# Fitting a nanobody to a BRCT domain-containing protein

The site on this BRCT domain-containing protein from Actinopolyspora posed a mixed chemical problem. Acidic side chains, hydroxyl groups and a hydrophobic helix face lay beside an extended loop, and a single nanobody surface had to accommodate them all. Every structure and binding outcome described here came from computational prediction, and none was measured.

Target sequence: MYFNGTTILLIGGSAELEKFREWARRSGFRLAGRVGPEVRYVIADEDVLDGSCTPEQGRMLARARGSGLECLSPATGQSCLRMLLEGRTPEVGRSGTVLTGGR

Starting nanobody: ELQLVESGGGLVQAGGSLTVSCAASGRTSSIALMGWSRQAPGKERELVAGILTNGVATYADTVKGRFTISRDNAKNTLYLQMNSLKPEDTAMYYCAAVLELSRSSPKDYWGQGTQVTVSG

The predicted pose of the binder on its target:
């Protein structure tokens, strides 16, 4: 995956989304304020994903979903994109909490 | 708890093909990403391919054009079709998943791995 020029649509205004915005900018992503043909990923506040949002945010999310875009929370979006961008596990301690029933 | 079980590994001659599978069970409704990583002896684990729920896929440059990732969301099963295999593809192949957890940090899950060995 080439991340130069990859555009992420952000929906929301939470502190978590602002942290994602800073990480994404440092990682070389482009950020958009509205749905467009260049948008590849959507990161939306959990409140927006749950429907507790402004009418404008709701319309943006609905349009993004109607266009087939994956819509993720800031934390999950960062984990997924970090895995895809960096080729590393997001968490090195593949601890028994996630991989084994019998360790 | 999400469980991932890989299968389909084995010995194959260079130039050959092999499909590995990963069955997901348990808390599968929140899987945002599934993927394959591999680790050869003495090397760091590397991402091979990843796929989002909507089918958007990403590949490492070393496998692009030879490998195809796909997922069957109804069966919660991930596949990696490997064609034109080379000895350098020899590795333990691990299935991975990232879960979306409402109001919680996401969790990463890994399987136990399935060995793929490519003889020259």
């Amino acid at each position: 995956m080439y991340f130069n020029g990859t555009t992420i649509l952000l929906i929301g205004g939470s502190a978590e989304l602002e942290k994602f915005r800073e990480w994404a900018r440092r990682s070389g992503f482009r950020l958009a304020g509205r749905v467009g043909p260049e948008v590849r990923y959507v990161i939306a506040d959990e409140d927006v994903l749950d429907g507790s949002c402004t009418p404008e945010q709701g319309r943006m999310l609905a349009r993004a979903r109607g266009s087939g875009l994956e819509c993720l929370s800031p934390a999950t979006g960062q984990s997924c994109l970090r895995m895809l961008l960096e080729g590393r596990t997001p968490e090195v301690g593949r601890s028994g909490t996630v991989l084994t029933g019998g360790r | 708890e999400l469980q991932l079980v890989e299968s389909g590994g084995g010995l194959v001659q260079a130039g050959g093909s092999l499909t590995v599978s990963c069955a997901a069970s348990g808390r599968t409704s929140s899987i945002a990403l599934m993927g394959w990583s591999r680790q050869a002896p003495g090397k760091e684990r590397e991402l091979v391919a990843g796929i989002l729920t909507n089918g958007v896929a990403t590949y490492a440059d070393t496998v692009k054009g030879r490998f195809t990732i796909s997922r069957d969301n109804a069966k919660n099963t991930l596949y990696l079709q490997m064609n034109s295999l080379k000895p350098e593809d020899t590795a333990m192949y691990y299935c991975a998943a990232v879960l979306e957890l409402s109001r919680s940090s996401p969790k990463d899950y890994w399987g136990q791995g399935t060995q793929v060995t490519v003889s020259g």

Residues are numbered sequentially along each chain, without an antibody numbering scheme. Each variant was made from, and compared with, the best design so far, called the reference.

## The acidic patch and the helix face

The first variant changed Leu33 to Thr in CDR1, Asn54 to Leu in CDR2 and Arg103 to Leu in CDR3. On the target, Leu33 had touched Cys80, Met83 and Leu84, Asn54 had hydrogen-bonded to Gly68 and Glu70, and Arg103 had formed salt bridges with Glu46, Asp47 and Asp50. With these mutations, predicted binding weakened. No reliable pose emerged, and no single mutation could be blamed.

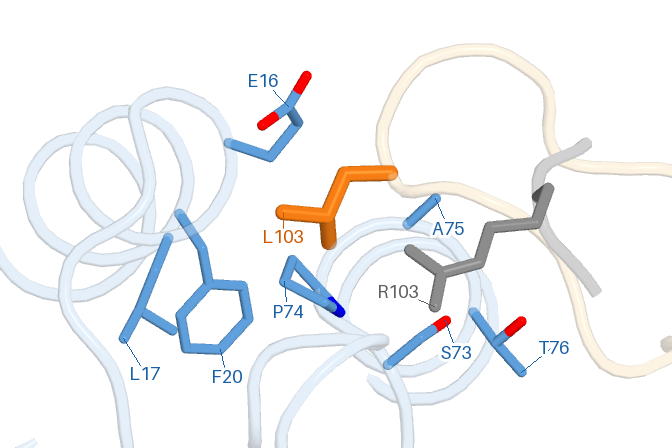
Arg103 to Leu, with the variant laid onto the earlier pose, shows the old side chain in gray, the new in orange, and target residues including Glu16, Phe20 and Thr76 in blue. Only one of the repeated predictions is pictured each time, with dashes for its possible hydrogen bonds; only those that persist from model to model count as bonds in the text.

Thr58 to Ser altered a CDR2 residue that only grazed target Leu84. For this mutation, modelled binding was about steady. Serine lay against target Phe3 and Leu84 in a shifted pose, where gains and losses elsewhere may have cancelled. The reference stayed.

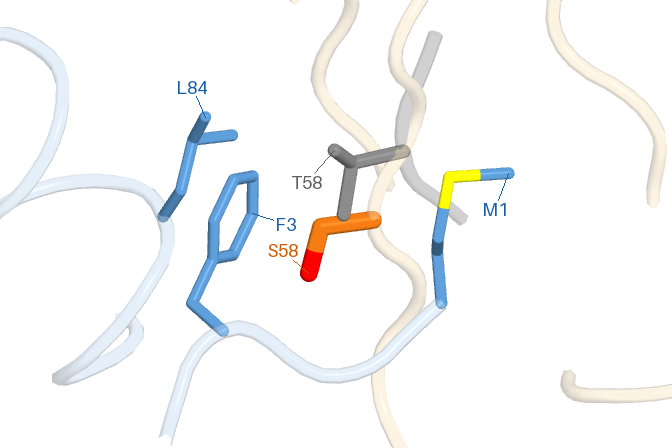
Thr58 to Ser is shown with target Met1, Phe3 and Leu84.

Arg103 to Ser, made alone, shortened the side chain that met target Glu46, Asp47 and Asp50. The mutation compromised predicted affinity and left no dependable pose. Serine was probably too short to reach across this acidic patch.

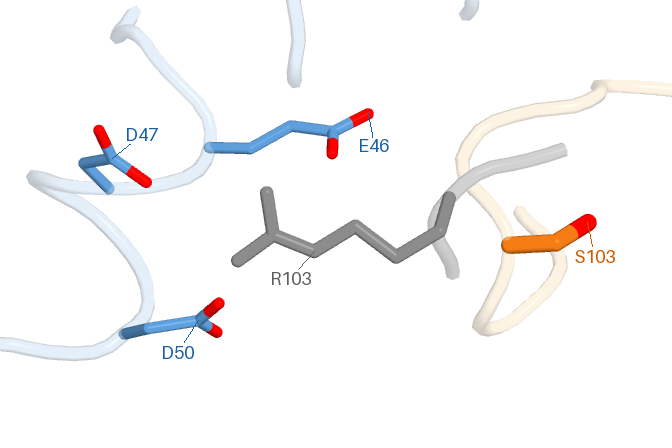
Arg103 to Ser is shown with target Glu46, Asp47 and Asp50.

Arg103 to Ser was then paired with Asp108 to Tyr, at a CDR3 position resting on target Pro90. Binding was evaluated for the pair, which hurt it in the prediction. The pose was uncertain, and since the serine had been harmful alone, the tyrosine's effect remained unknown.

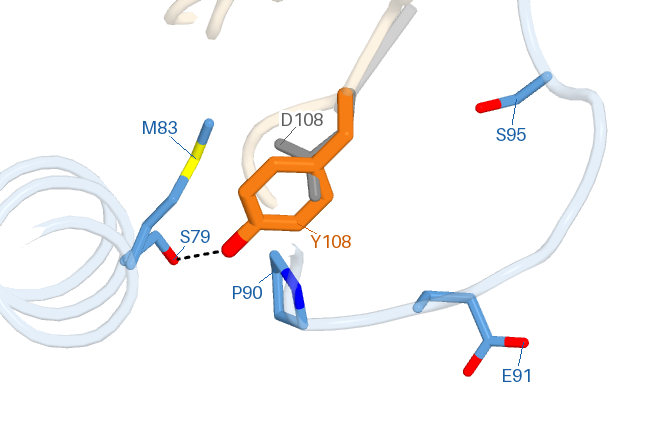
Asp108 to Tyr is shown with target Ser79, Met83, Pro90, Glu91 and Ser95.

Gly50 to Thr added a side chain where CDR2 just brushed target Leu84. With threonine there, computed binding weakened, and the nanobody could not be placed with confidence. A branched residue may have crowded the target helix or the nanobody's own neighboring side chains.

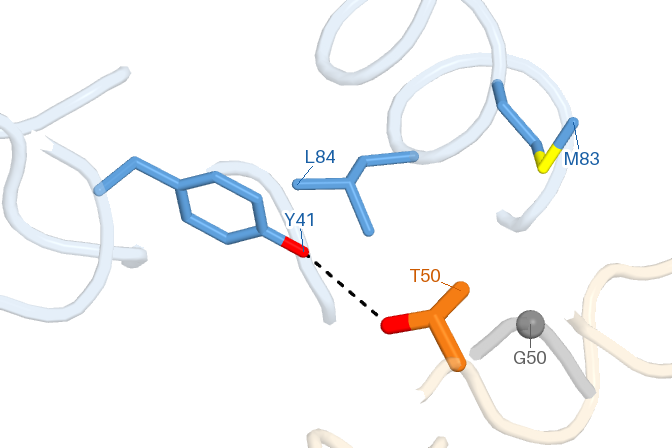
Gly50 to Thr is shown with target Tyr41, Met83 and Leu84.

## CDR2 and the polar surface under CDR3

Val56 to Pro in CDR2 came with Glu100 to Gln in CDR3. Val56 had scarcely reached target Arg40, while Glu100 had touched target Thr76, close to the like charge of target Glu46. For this pair, predicted binding was higher, and the variant became the reference. Proline contacted target Arg40 and Tyr41. Glutamine lay against target Leu72 and hydrogen-bonded to Ser73, including its backbone, and to Thr76. A neutral amide plausibly relieved repulsion and could donate hydrogen bonds, while proline may have stiffened its loop, but neither mutation was tested alone.

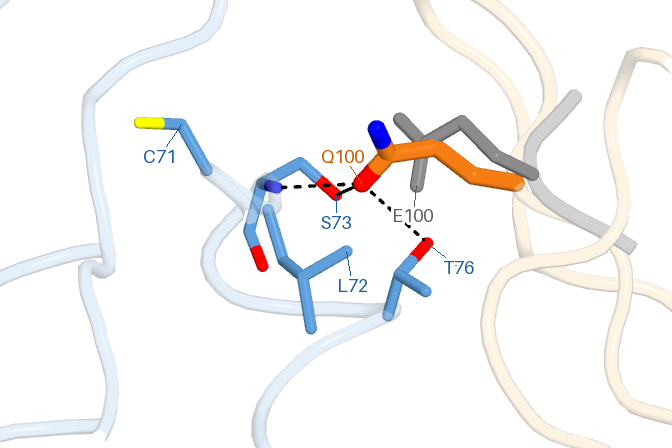
Glu100 to Gln is shown with target Cys71, Leu72, Ser73 and Thr76.

Pro56 to Val and Gln100 to Glu reversed those changes, and Asp108 to Thr replaced the residue on target Pro90. Together the mutations severely compromised predicted affinity. The pose moved, and both Thr108 and framework Trp110 lacked the contact with target Pro90. Glutamate kept the hydrogen bonds to target Ser73 and Thr76 but left Leu72, suggesting that those bonds alone were not enough.

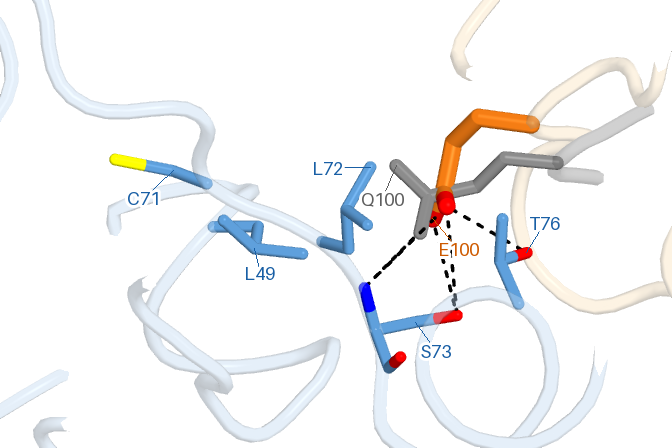
Gln100 to Glu is shown with target Leu49, Leu72, Ser73 and Thr76.

Arg103 to Gly removed a side chain that now lay along target Glu46 and paired with Asp47 and Asp50. Evaluated alone, it hurt modelled binding. Only the hydrogen bond from its backbone to target Glu46 survived, implying that the side-chain contacts mattered.

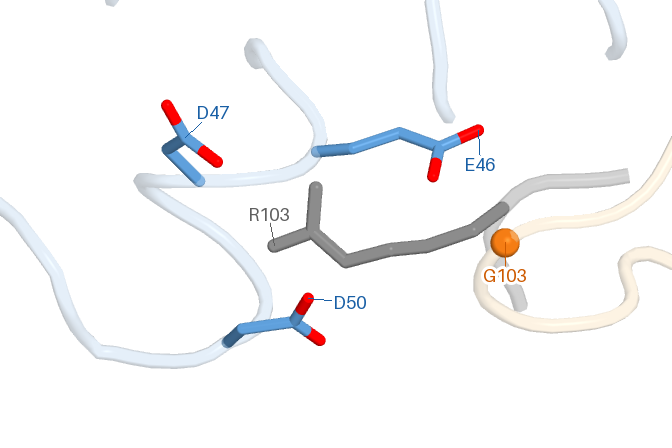
Arg103 to Gly is shown with target Glu46, Asp47 and Asp50.

The next variant combined Tyr59 to Glu, Pro106 to Arg and Asp108 to Ser. On the target, Tyr59 of CDR2 had grazed Met1, Pro106 of CDR3 had covered Ala75 and Thr76, and Asp108 had met Pro90. With these mutations, expected binding weakened. Glu59 made no lasting contact, Arg106 touched target Thr76 and Ser79, and Ser108 hydrogen-bonded to the backbone of target Glu91. Arg103 lost its backbone bond to target Glu46, so CDR3 may have been seated less well.

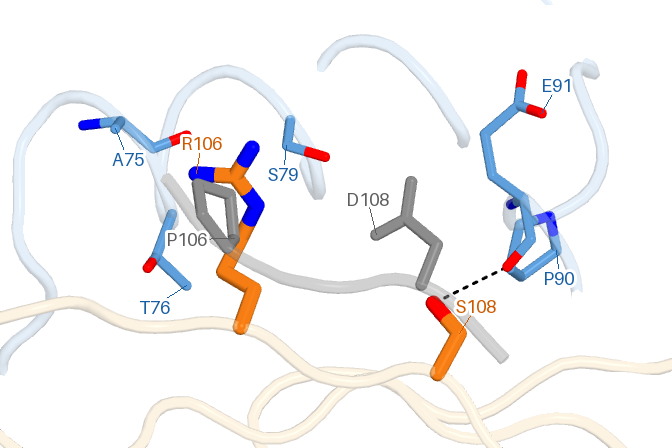
Pro106 to Arg and Asp108 to Ser are shown with target Ala75, Thr76, Ser79, Pro90 and Glu91.

Arg103 to Leu, Ser104 to Gly and Lys107 to Val all fell in CDR3. Arginine had engaged the acidic patch, while Ser104 and Lys107 had lightly touched target Glu46 and Ser95, respectively. For this set, computed binding was far lower, with no reliable pose. Leucine's side chain cannot hydrogen-bond to acids and glycine may have loosened the loop, though the effects could not be separated.

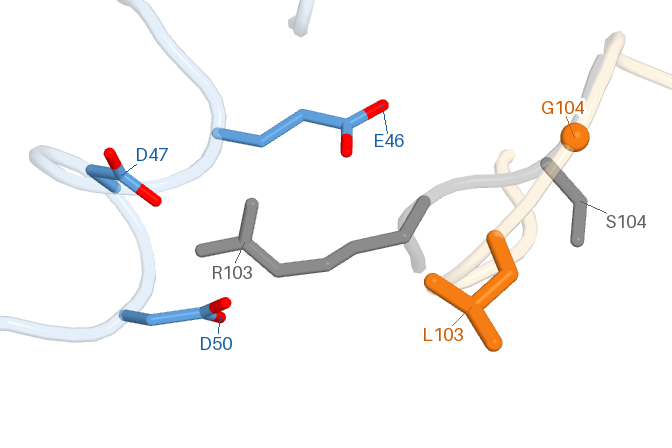
Arg103 to Leu and Ser104 to Gly are shown with target Glu46, Asp47 and Asp50.

Thr58 to His and Arg103 to Tyr replaced residues touching target Met1 and the acidic patch, respectively. The mutations largely spared predicted affinity but were not carried forward. Histidine met target Phe3 and hydrogen-bonded to the Leu84 backbone. Tyrosine lay against target Glu46 and Asp50 and hydrogen-bonded to Asp47 and the Glu46 backbone. A long, neutral hydrogen-bond donor may therefore stand in for arginine, unless the histidine masked a loss.

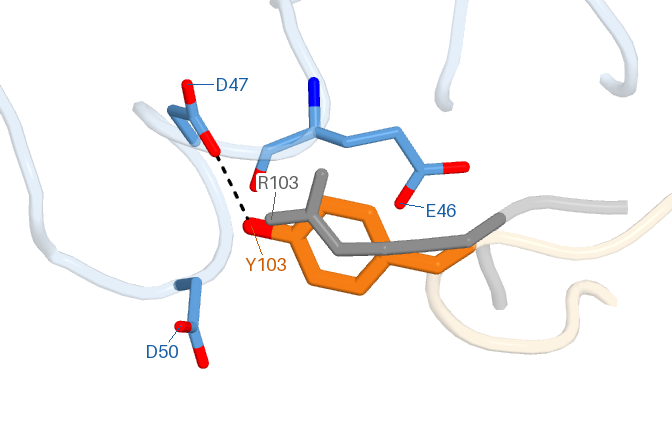
Arg103 to Tyr is shown with target Glu46, Asp47 and Asp50.

## The hydrophobic center and its neighbors

Leu52 to Ile in CDR2 accompanied Pro106 to Leu. Leu52 had rested on target Tyr41, and Pro106 on target Ala75 and Thr76. Binding was evaluated for the pair, which hurt it badly in the model. No trustworthy pose remained. Branching nearer the backbone at position 52, or losing proline's rigidity, could have disturbed the fit.

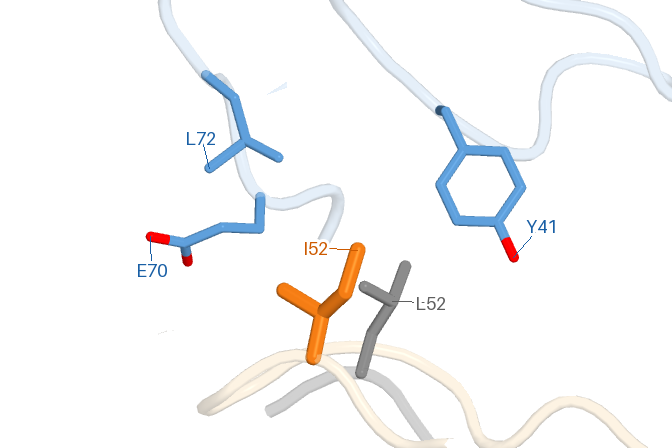
Leu52 to Ile is shown with target Tyr41, Glu70 and Leu72.

Leu33 to Phe enlarged the CDR1 residue facing target Cys80, Met83 and Leu84. With phenylalanine, predicted binding improved, and this variant became the reference. The ring touched only target Met83 and Leu84, but Leu52 gained target Leu72 and Leu81, and Thr53 of CDR2 also reached Leu72. Although Pro56 left target Tyr41, the larger residue seemed to help by settling CDR2 against the hydrophobic surface.

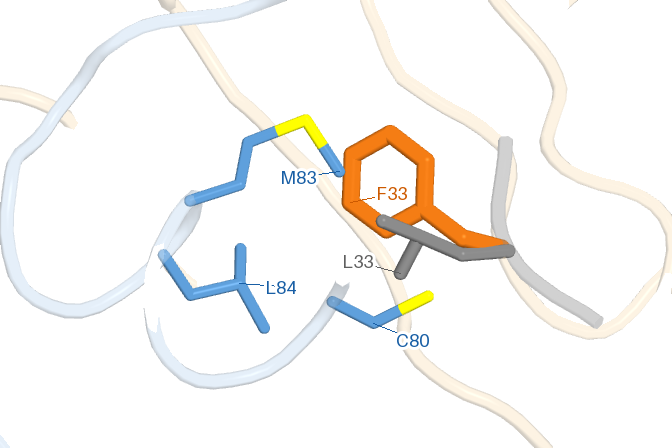
Leu33 to Phe is shown with target Cys80, Met83 and Leu84.

Leu52 to Tyr was combined with Val98 to Ile and Tyr109 to Thr in CDR3. Leu52 had nestled among target Tyr41, Leu72, Cys80, Leu81 and Leu84, Val98 had touched target Cys80, and Tyr109 had no regular partner. For this variant, modelled binding was much lower. Tyr52 kept the same neighbors, Ile98 added target Met83 and Thr109 stayed out of contact. However, the pose shifted and Thr53 lost target Glu70 and Leu72, perhaps because extra bulk displaced CDR2.

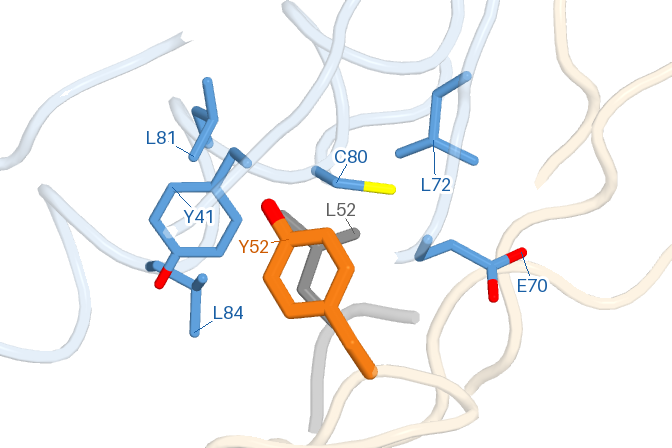
Leu52 to Tyr, with the old binder laid onto the new pose, is shown with target Tyr41, Leu72, Cys80, Leu81 and Leu84.

Gln100 to Asp and Asp108 to Leu came next. Glutamine had touched target Leu72 and hydrogen-bonded to Cys71, Ser73 and Thr76, while Asp108 had met target Pro90. The mutations sharply compromised expected affinity. In an altered pose, Leu108 added target Val92 and a backbone bond to Gly96, but Asp100 retained only target Thr76. A short, charged side chain probably could not replace the amide, though the leucine may have contributed.

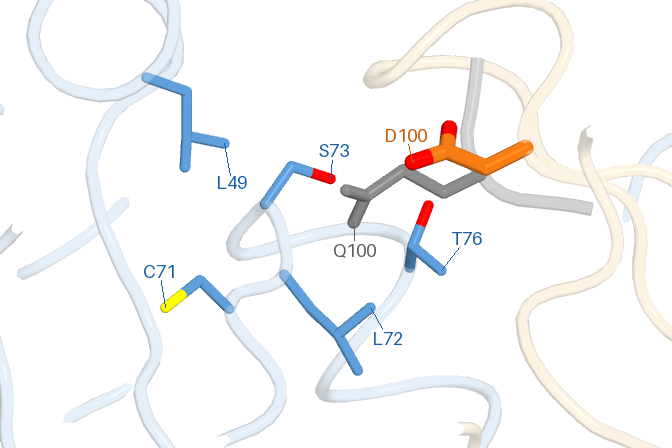
Gln100 to Asp is shown with target Cys71, Leu72, Ser73 and Thr76.

Leu101 to Arg changed a CDR3 residue in marginal contact with target Glu46. On evaluation, it greatly hurt predicted binding and gave no credible pose, despite placing a positive charge near an acid. The contacts did not explain this, although leucine may have supported the loop's shape.

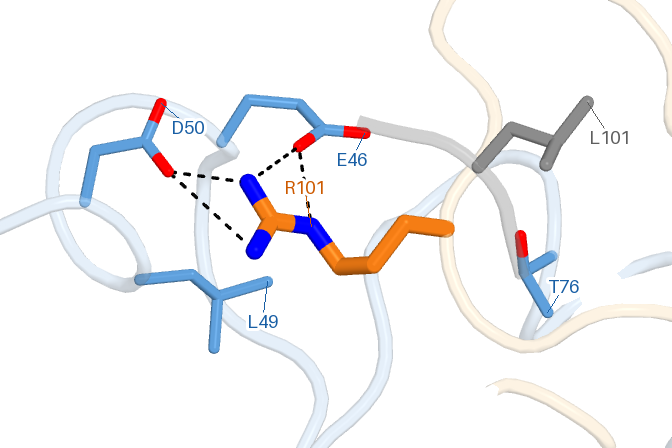
Leu101 to Arg is shown with target Glu46, Leu49, Asp50 and Thr76.

## The target's strand and trailing loop

Ser30 to Gly and Met34 to Val in CDR1 were joined by Asn54 to Lys. Only Asn54 had held a steady contact, a hydrogen bond to the backbone of target Gly68. With these mutations, computed binding improved, and all three entered the reference. Lysine lay against target Glu70, without a salt bridge, while Gly30 and Val34 stayed out of contact. General charge attraction or a subtle change in CDR1 might have accounted for the gain.

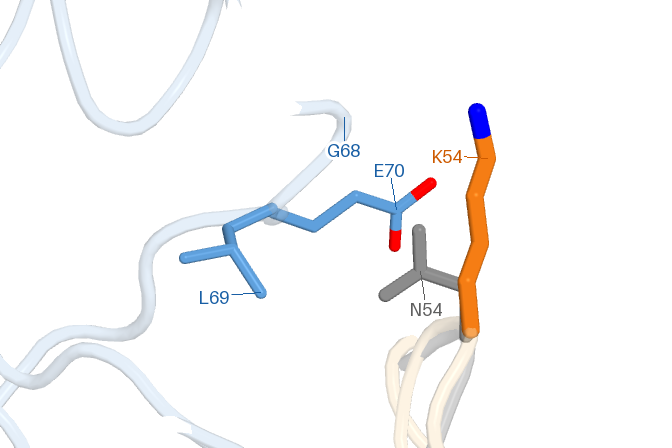
Asn54 to Lys is shown with target Gly68, Leu69 and Glu70.

Thr53 to Ile was paired with Gln100 to Trp. Threonine had touched target Glu70 and Leu72, and glutamine had engaged target Leu72, Ser73 and Thr76. For this pair, predicted binding was far lower. Tryptophan reached target Leu49 and still bonded to Ser73 and Thr76, but no longer to the Ser73 backbone. The pose changed, and Leu52 and Ile53 both lost target Leu72, suggesting that added bulk disrupted the packing.

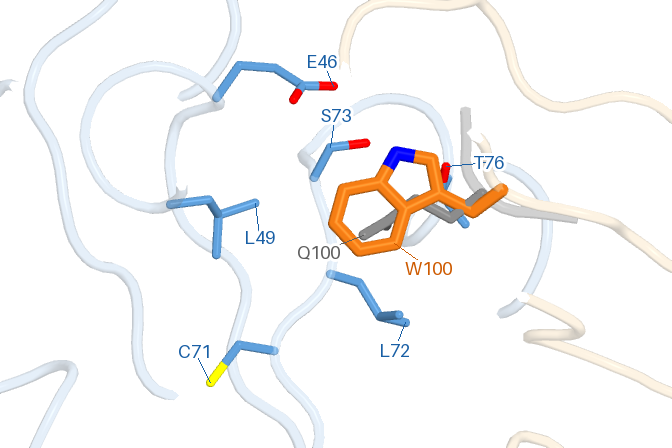
Gln100 to Trp is shown with target Glu46, Leu49, Leu72, Ser73 and Thr76.

Lys107 to Glu reversed the charge of a CDR3 residue that skimmed target Ser95. The mutation left modelled affinity about the same and was not kept. Glutamate formed a salt bridge with target Arg94, and Trp110 gained target Pro90. An ion pair on a presumably exposed, mobile loop may have been worth little.

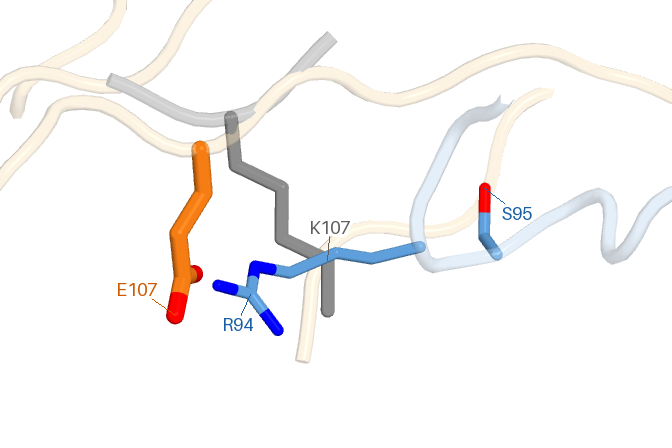
Lys107 to Glu is shown with target Arg94 and Ser95.

## The whole interface

The best design carried Ser30 to Gly, Leu33 to Phe, Met34 to Val, Asn54 to Lys, Val56 to Pro and Glu100 to Gln. It was predicted to bind far better than the starting nanobody, with moderate confidence in its modelled interface.

Final nanobody: ELQLVESGGGLVQAGGSLTVSCAASGRTSGIAFVGWSRQAPGKERELVAGILTKGPATYADTVKGRFTISRDNAKNTLYLQMNSLKPEDTAMYYCAAVLQLSRSSPKDYWGQGTQVTVSG

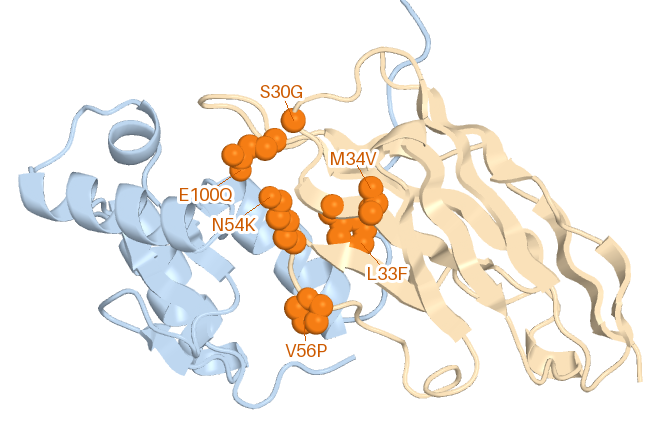
The final complex shows the target in pale blue and the nanobody in pale orange, with side chains that differ from the start as orange spheres.

The predictions favored a closely fitted hydrophobic center, with the binder's Phe33, Leu47, Leu52 and Val98 covering the target helix from Cys80 to Leu84. An aromatic ring helped at position 33, whereas variants that included a reshaped residue 52 fared poorly. Framework Leu47 and Trp110, never mutated, also held the target's trailing loop.

Around that center, they favored a neutral amide at binder position 100 for target Ser73 and Thr76, and a long hydrogen-bond donor such as arginine at 103 for the acidic patch. Lys54 and Pro56 appeared to suit the edge near target Glu70 and Arg40, although they, like Gln100, were introduced only in combination. The predictions argued against small residues at 103, threonine at 50 and arginine at 101 and, less directly, against acidic or bulky residues at 100 and the replacement of Pro106.